The target is the bacterial Holliday junction ATP-dependent DNA helicase RuvB, possibly just one domain of it.

Target sequence: MDRQILCVLMDKFGGGPVGAASLAVAVGEERQTLEEVHEPYLIQIGFLKRTPQGRVATPHAFKHLGKPLTTGTDQPRLL

Starting nanobody (VHH), numbered sequentially along the chain: QVQLVESGGGSVQAGGSLRLSCAASGVISGIFRMGWFRQAPGKQREFVAAINVGDGSTYYADSVKGRFTITRDNAKNTMYLQMDSLKPEDTAVYYCNANKALSNYDFEIYWGQGTQVTVSS

Co-folded model of the target and the binder:
Amino acid sequence: MDRQILCVLMDKFGGGPVGAASLAVAVGEERQTLEEVHEPYLIQIGFLKRTPQGRVATPHAFKHLGKPLTTGTDQPRLL
Amino acid sequence: QVQLVESGGGSVQAGGSLRLSCAASGVISGIFRMGWFRQAPGKQREFVAAINVGDGSTYYADSVKGRFTITRDNAKNTMYLQMDSLKPEDTAVYYCNANKALSNYDFEIYWGQGTQVTVSS
């Protein structure tokens, strides 16, 4: 489930931001279960952040899934 | 700091087309995703489309798939949303956004001021 949530966030929403309700529907999970069971783990391991505008995959999550952050010539130096 | 400037909004009849632009300026190094959201009165802001800067992959909400096309000019750091076959339900304020990486675990999200799109029947 946790990997599925991250994959949906990336594959359907390009990494967010996306509201919790919209993400829950796209994953096929109850919003409360998403927020209370799955998101805390994804946040703890640095794949997800909650923002005022919704859930966002971190640059770490992009790298974990093999998604480029830039065109390959303009990477953030703090990575 | 990143500034996002939207343009191209306006009024159009159902079935018509509009093209929105979002130009990014400032310290734009590290932007890895740009996207469009919209908000109709009394509704929550909803995802419309996004583009991954790194590989050019595009993502669309089901409600706009096949009618809207997102593109990006990497040289100009400008994103475009071509909106065809417009419906009254597409009426909303459209916001562009950009996600900028600061580190593996930290990022900034920038938003434009919004541009009104009105589709009349």

All structures and outcomes here were computed rather than measured, so read every effect on binding as a prediction.

## Step 1: S29→R

S29→R, in the nanobody's CDR1, ranked about level with the starting design. The serine had no consistent contact with the target, and the much longer arginine only grazed target Q75, near the C-terminus. Such a glancing contact probably offered too little to matter. The template, meaning the best design so far and the base for each new mutation, remained the starting sequence.

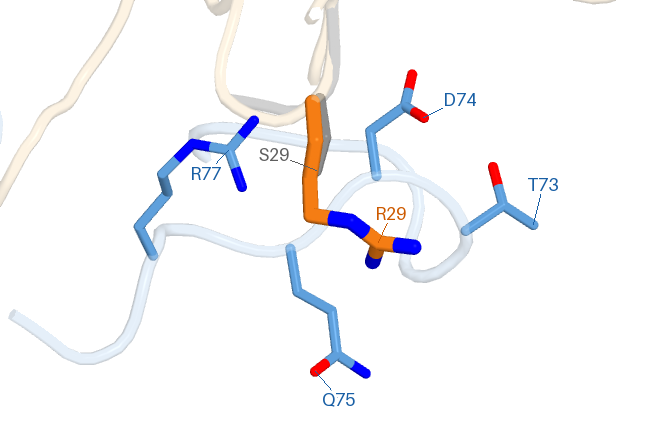
S29→R near target T73, D74, Q75 and R77, with the old side chain in gray, the new one in orange and target residues in blue. Throughout, dashed lines are the polar contacts of just the one model drawn; the description keeps to bonds found in a majority of the models.

## Step 2: N104→S

Making N104→S in CDR3 was expected to neither help nor hurt. N104 formed a backbone-to-backbone hydrogen bond with target H60, in a helix, and also rested against H60 and L79. Serine gave up the packing but kept the hydrogen bond, which suggests that the main chain was the useful part of this residue. The template kept N104.

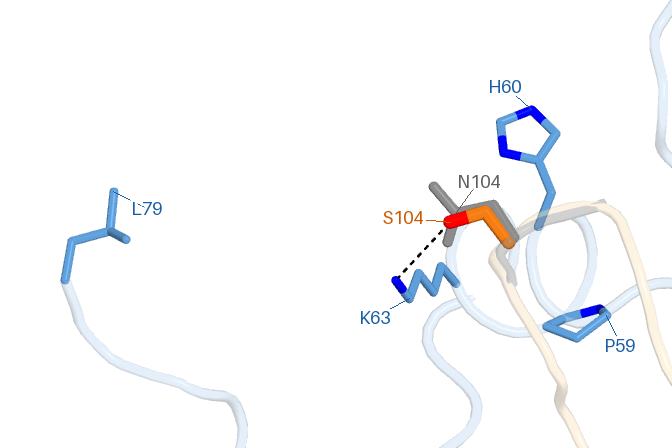
N104→S with target P59, H60, K63 and L79.

## Step 3: L102→P

The CDR3 mutation L102→P underperformed in silico and was dropped. The leucine had only brushed target P76, yet the proline variant could not be placed reliably on the target. Losing so faint a contact hardly explains that. Proline restricts the backbone and removes an amide hydrogen, so it may have disturbed the shape of the loop.

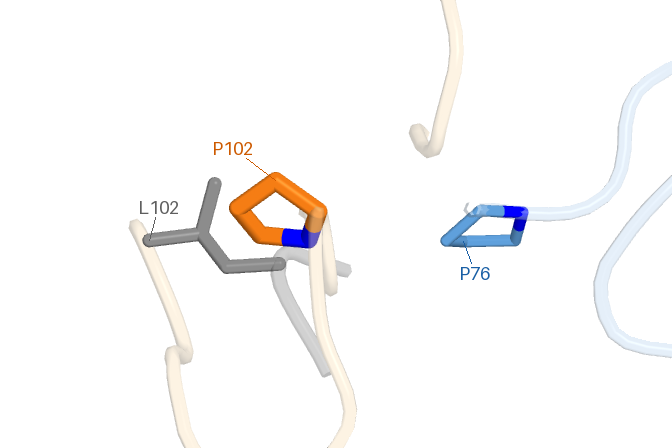
L102→P near target P76, with the variant laid onto the earlier design's pose.

## Step 4: L102→I

With L102→I, the ranking was essentially unchanged, and the template kept its leucine. Isoleucine made no lasting contact with the target, so the light touch on P76 appeared dispensable. That supports the idea that proline's problem lay in the backbone.

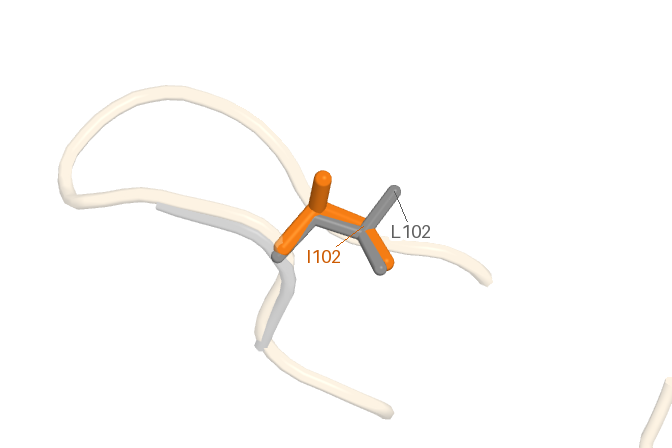
L102→I, with no target residue close enough to be drawn.

## Step 5: S103→R

S103→R, one position further along CDR3, ranked far lower and was discarded. The serine lay just within reach of target P59, L78 and L79, while the arginine variant had no dependable binding pose. A long, charged side chain may have been hard to fit among these nonpolar neighbors, though the serine's weak contacts do not establish the cause.

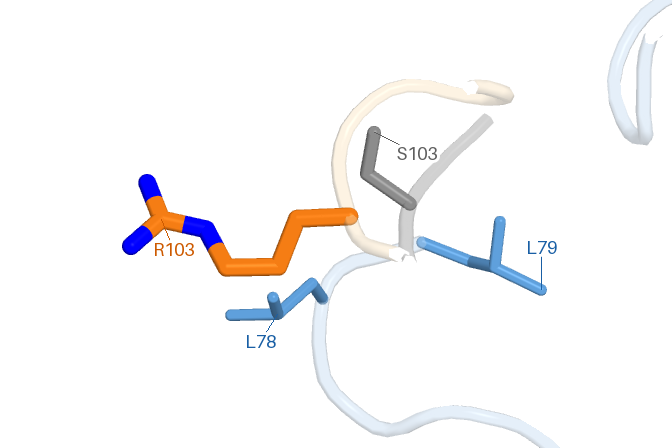
S103→R near target L78 and L79, with the variant laid onto the earlier design's pose.

## Step 6: F32→N

In CDR1, F32→N was expected to hurt. The phenylalanine ring sat against a hydrophobic patch made of target P59 and F62, both helical, and L69 in the following loop. With asparagine, the modeled placement became uncertain. A small polar amide is presumably a poor cover for such a greasy surface, and F32 stayed.

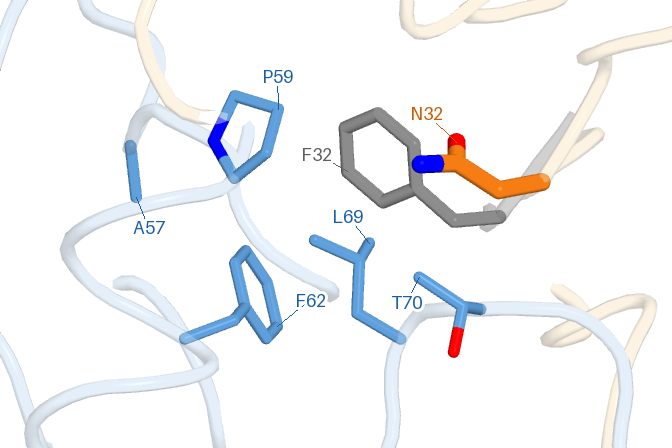
F32→N with target A57, P59, F62, L69 and T70.

## Step 7: D106→I

D106→I, in CDR3, underperformed the template by a wide margin in silico. The aspartate had formed a salt bridge with K49, on a target strand. Isoleucine cannot pair with a positive charge, and no trustworthy complex emerged for the variant. The lost charge pair was the likeliest cause, and the mutation was not kept.

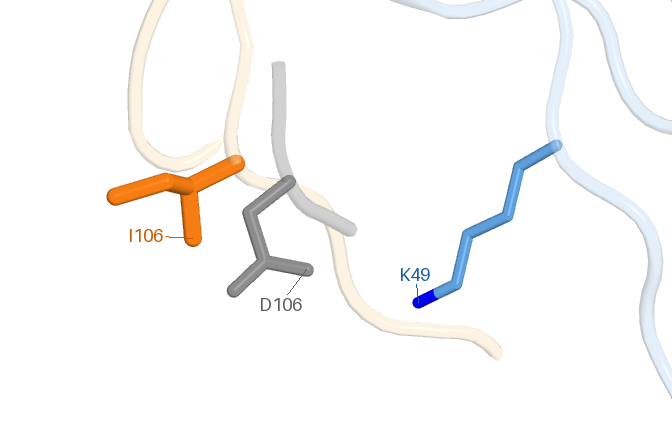
D106→I beside target K49.

## Step 8: D106→P

D106→P also ranked far below the template, so the aspartate remained. Proline likewise removed the partner for target K49 and left the pose unresolved. It may have strained the loop too, but the missing carboxylate was common to both substitutions and is the simpler explanation.

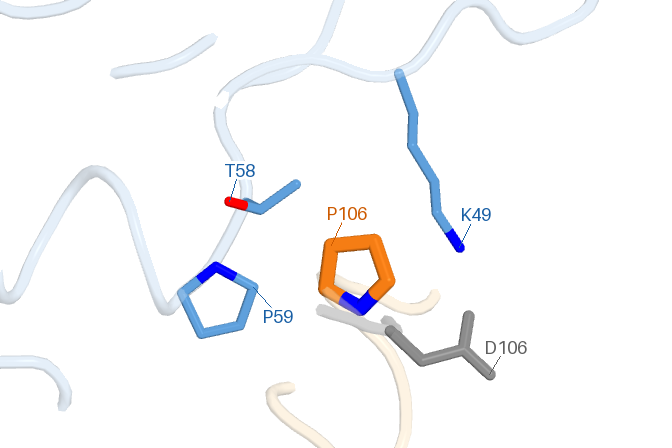
D106→P with target K49, T58 and P59, the variant laid onto the earlier design's pose.

## Step 9: I109→V

Trimming CDR3 with I109→V made no real difference in silico. Isoleucine nestled against target P17 and V56, whereas valine, one carbon smaller, only skimmed them. Framework W111 also lost its contact with P17, while the binder's G54 gained a backbone-to-backbone hydrogen bond with target L69. These shifts may have offset each other. I109 was retained.

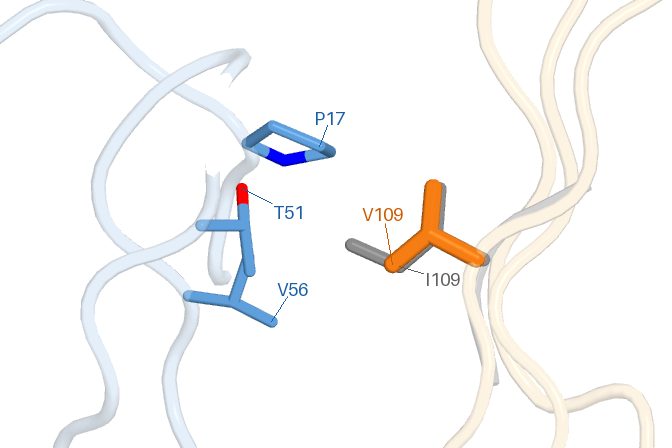
I109→V with target P17, T51 and V56.

## Step 10: A101→V

A101→V, also in CDR3, ranked about even with the template and was not adopted. Both alanine and valine leaned on target P59. There seemed to be room for a slightly larger nonpolar group, but the extra bulk found no new partner.

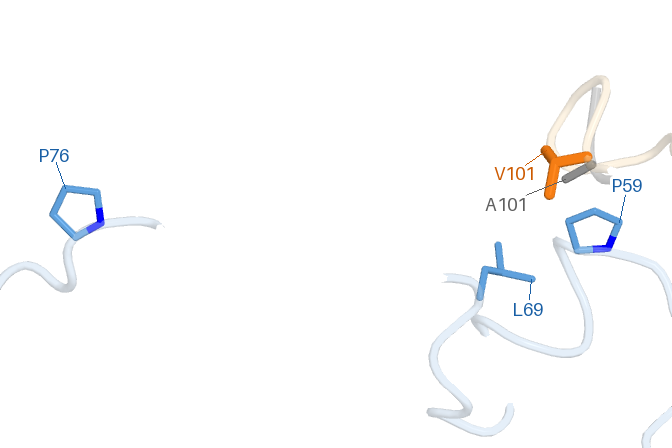
A101→V with target P59, L69 and P76.

## Step 11: Y59→L

The CDR2 mutation Y59→L was expected to hurt badly. The tyrosine lay across target D11, K12, F13 and G14, where a helix ends and a glycine-rich loop begins. The leucine variant gave no convincing pose. Leucine is hydrophobic too, but its shorter, branched side chain probably could not cover this stretch as a flat ring did. Y59 stayed.

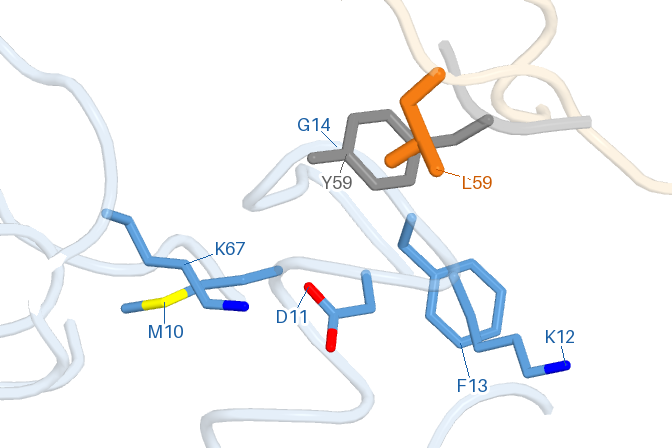
Y59→L with target M10, D11, K12, F13, G14 and K67.

## Step 12: N99→F

N99→F, at the start of CDR3, outperformed the template in silico. Asparagine had hydrogen-bonded to the backbone of target G16, and phenylalanine traded that bond for packing against G15 and P17. Glycines leave the main chain exposed and proline offers a nonpolar ring, so an aromatic face plausibly suited this loop better than a small amide.

Other contacts shifted as well. The binder's R33 stopped packing against target G14 and G16 and met F62, and its Y59 lost touch with target F13. Framework R45 and F47 picked up target Q53 and K12, respectively. The N99→F variant became the template.

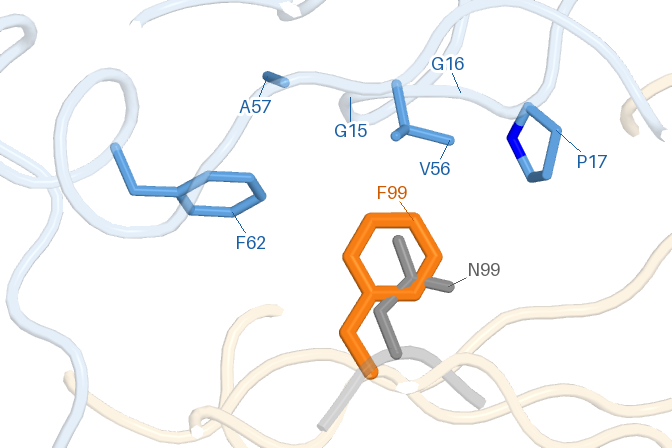
N99→F with target G15, G16, P17, V56, A57 and F62.

## Step 13: S29→Y

Added to the F99 template, S29→Y in CDR1 ranked lower and was set aside. Unlike serine, the tyrosine reached the target and rested on P76. Elsewhere, the binder's R33 regained packing with target G14, and W111 formed a hydrogen bond to target Q53. However, R33 lost its hydrogen bond to the G16 backbone, and Y59 slipped off G14. Those losses along the glycine-rich loop may have outweighed the gains.

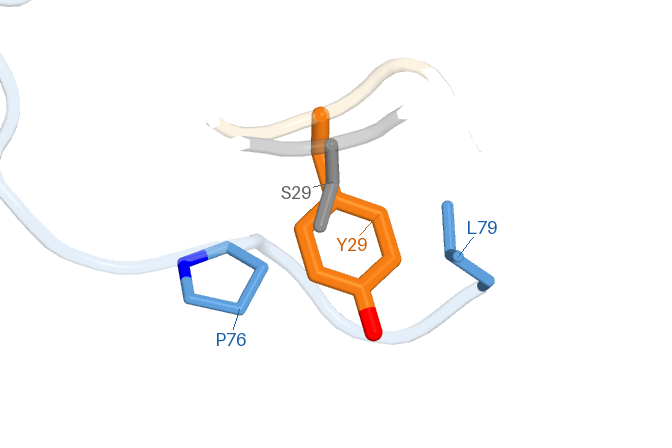
S29→Y with target P76 and L79.

## Step 14: F107→L

F107→L, in CDR3, was expected to help. The phenylalanine had spread over target K49, V56, A57, T58 and P59, while leucine touched just the nonpolar V56 and P59. W111 gained a hydrogen bond to target Q53, but the binder's F32, R45 and D55 lost their respective contacts with target L69, Q53 and P68.

With so much packing lost, the contacts alone do not explain the gain. Perhaps a smaller, more flexible side chain let the loop settle more comfortably. L107 joined F99 in the template.

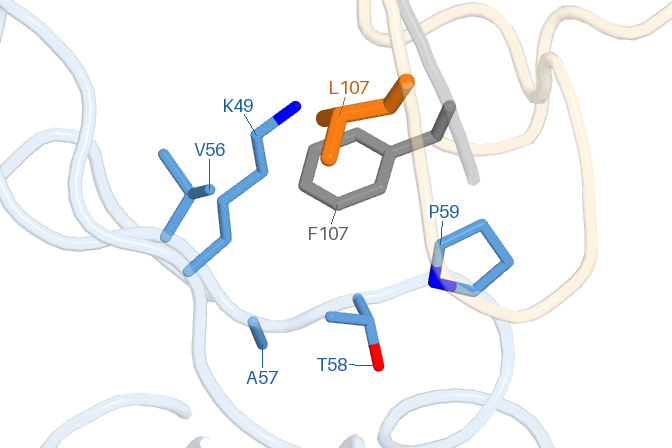
F107→L with target K49, V56, A57, T58 and P59.

## Step 15: Y59→F

Y59→F, in CDR2, performed on a par with the template in silico. By now the tyrosine lay against target M10 and G14, and phenylalanine did the same. Together with the leucine result on the starting design, this suggests that the ring mattered and the hydroxyl did not. The template kept Y59.

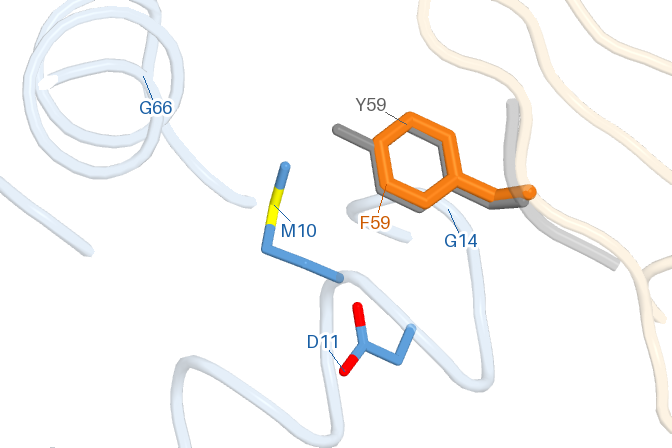
Y59→F with target M10, D11, G14 and G66.

## Step 16: S29→Y

On the template carrying F99 and L107, S29→Y ranked higher and was kept. Tyrosine again reached target P76, where serine had no stable contact. This time the binder's F32 and D55 recovered their packing with target L69 and P68, and S57 in CDR2 gained a hydrogen bond to target K67. The losses at the glycine-rich loop did not recur.

The only sequence difference from the variant in step 13 was F107→L. The P76 contact appeared both times, so the benefit seemed to depend on how the rest of the interface settled around it.

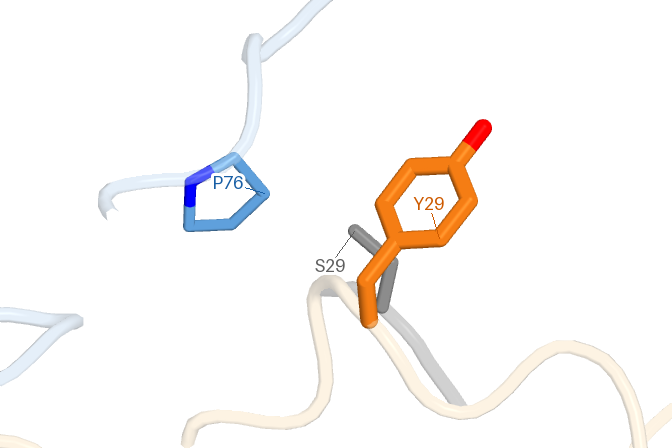
S29→Y near target P76, with the old binder laid onto the new pose.

## The final design

The best design combined S29→Y, N99→F and F107→L. It ranked far higher than the start, and its interface was predicted with confidence.

Final sequence: QVQLVESGGGSVQAGGSLRLSCAASGVIYGIFRMGWFRQAPGKQREFVAAINVGDGSTYYADSVKGRFTITRDNAKNTMYLQMDSLKPEDTAVYYCNAFKALSNYDLEIYWGQGTQVTVSS

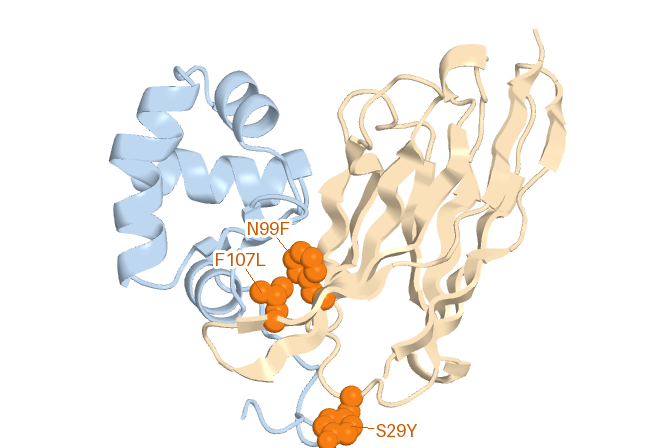
The final complex, with the target in pale blue, the binder in pale orange and the side chains that differ from the start as orange spheres.

## What this target wants

The predictions favor aromatic rings at binder position 32, against target P59, F62 and L69, and at position 99, which in the final model covered G15, G16, P17, V56 and F62. They favor another at position 59, tyrosine or phenylalanine, where the helix meets target G14. They also favor aspartate at 106, paired with target K49, and leucine over phenylalanine at 107, against V56 and P59. Tyrosine at 29, on target P76, was expected to help only once L107 was present.

The binder's R33 and N104 supplied hydrogen bonds to the target backbone, and framework F37, F47 and W111 added packing, though of these only N104 was varied. Conservative changes at binder positions 101, 102, 104 and 109 were tolerated without predicted gain. The models argue against losing the charge at 106, replacing the ring at 32 with asparagine or the one at 59 with leucine, and putting proline at 102 or arginine at 103.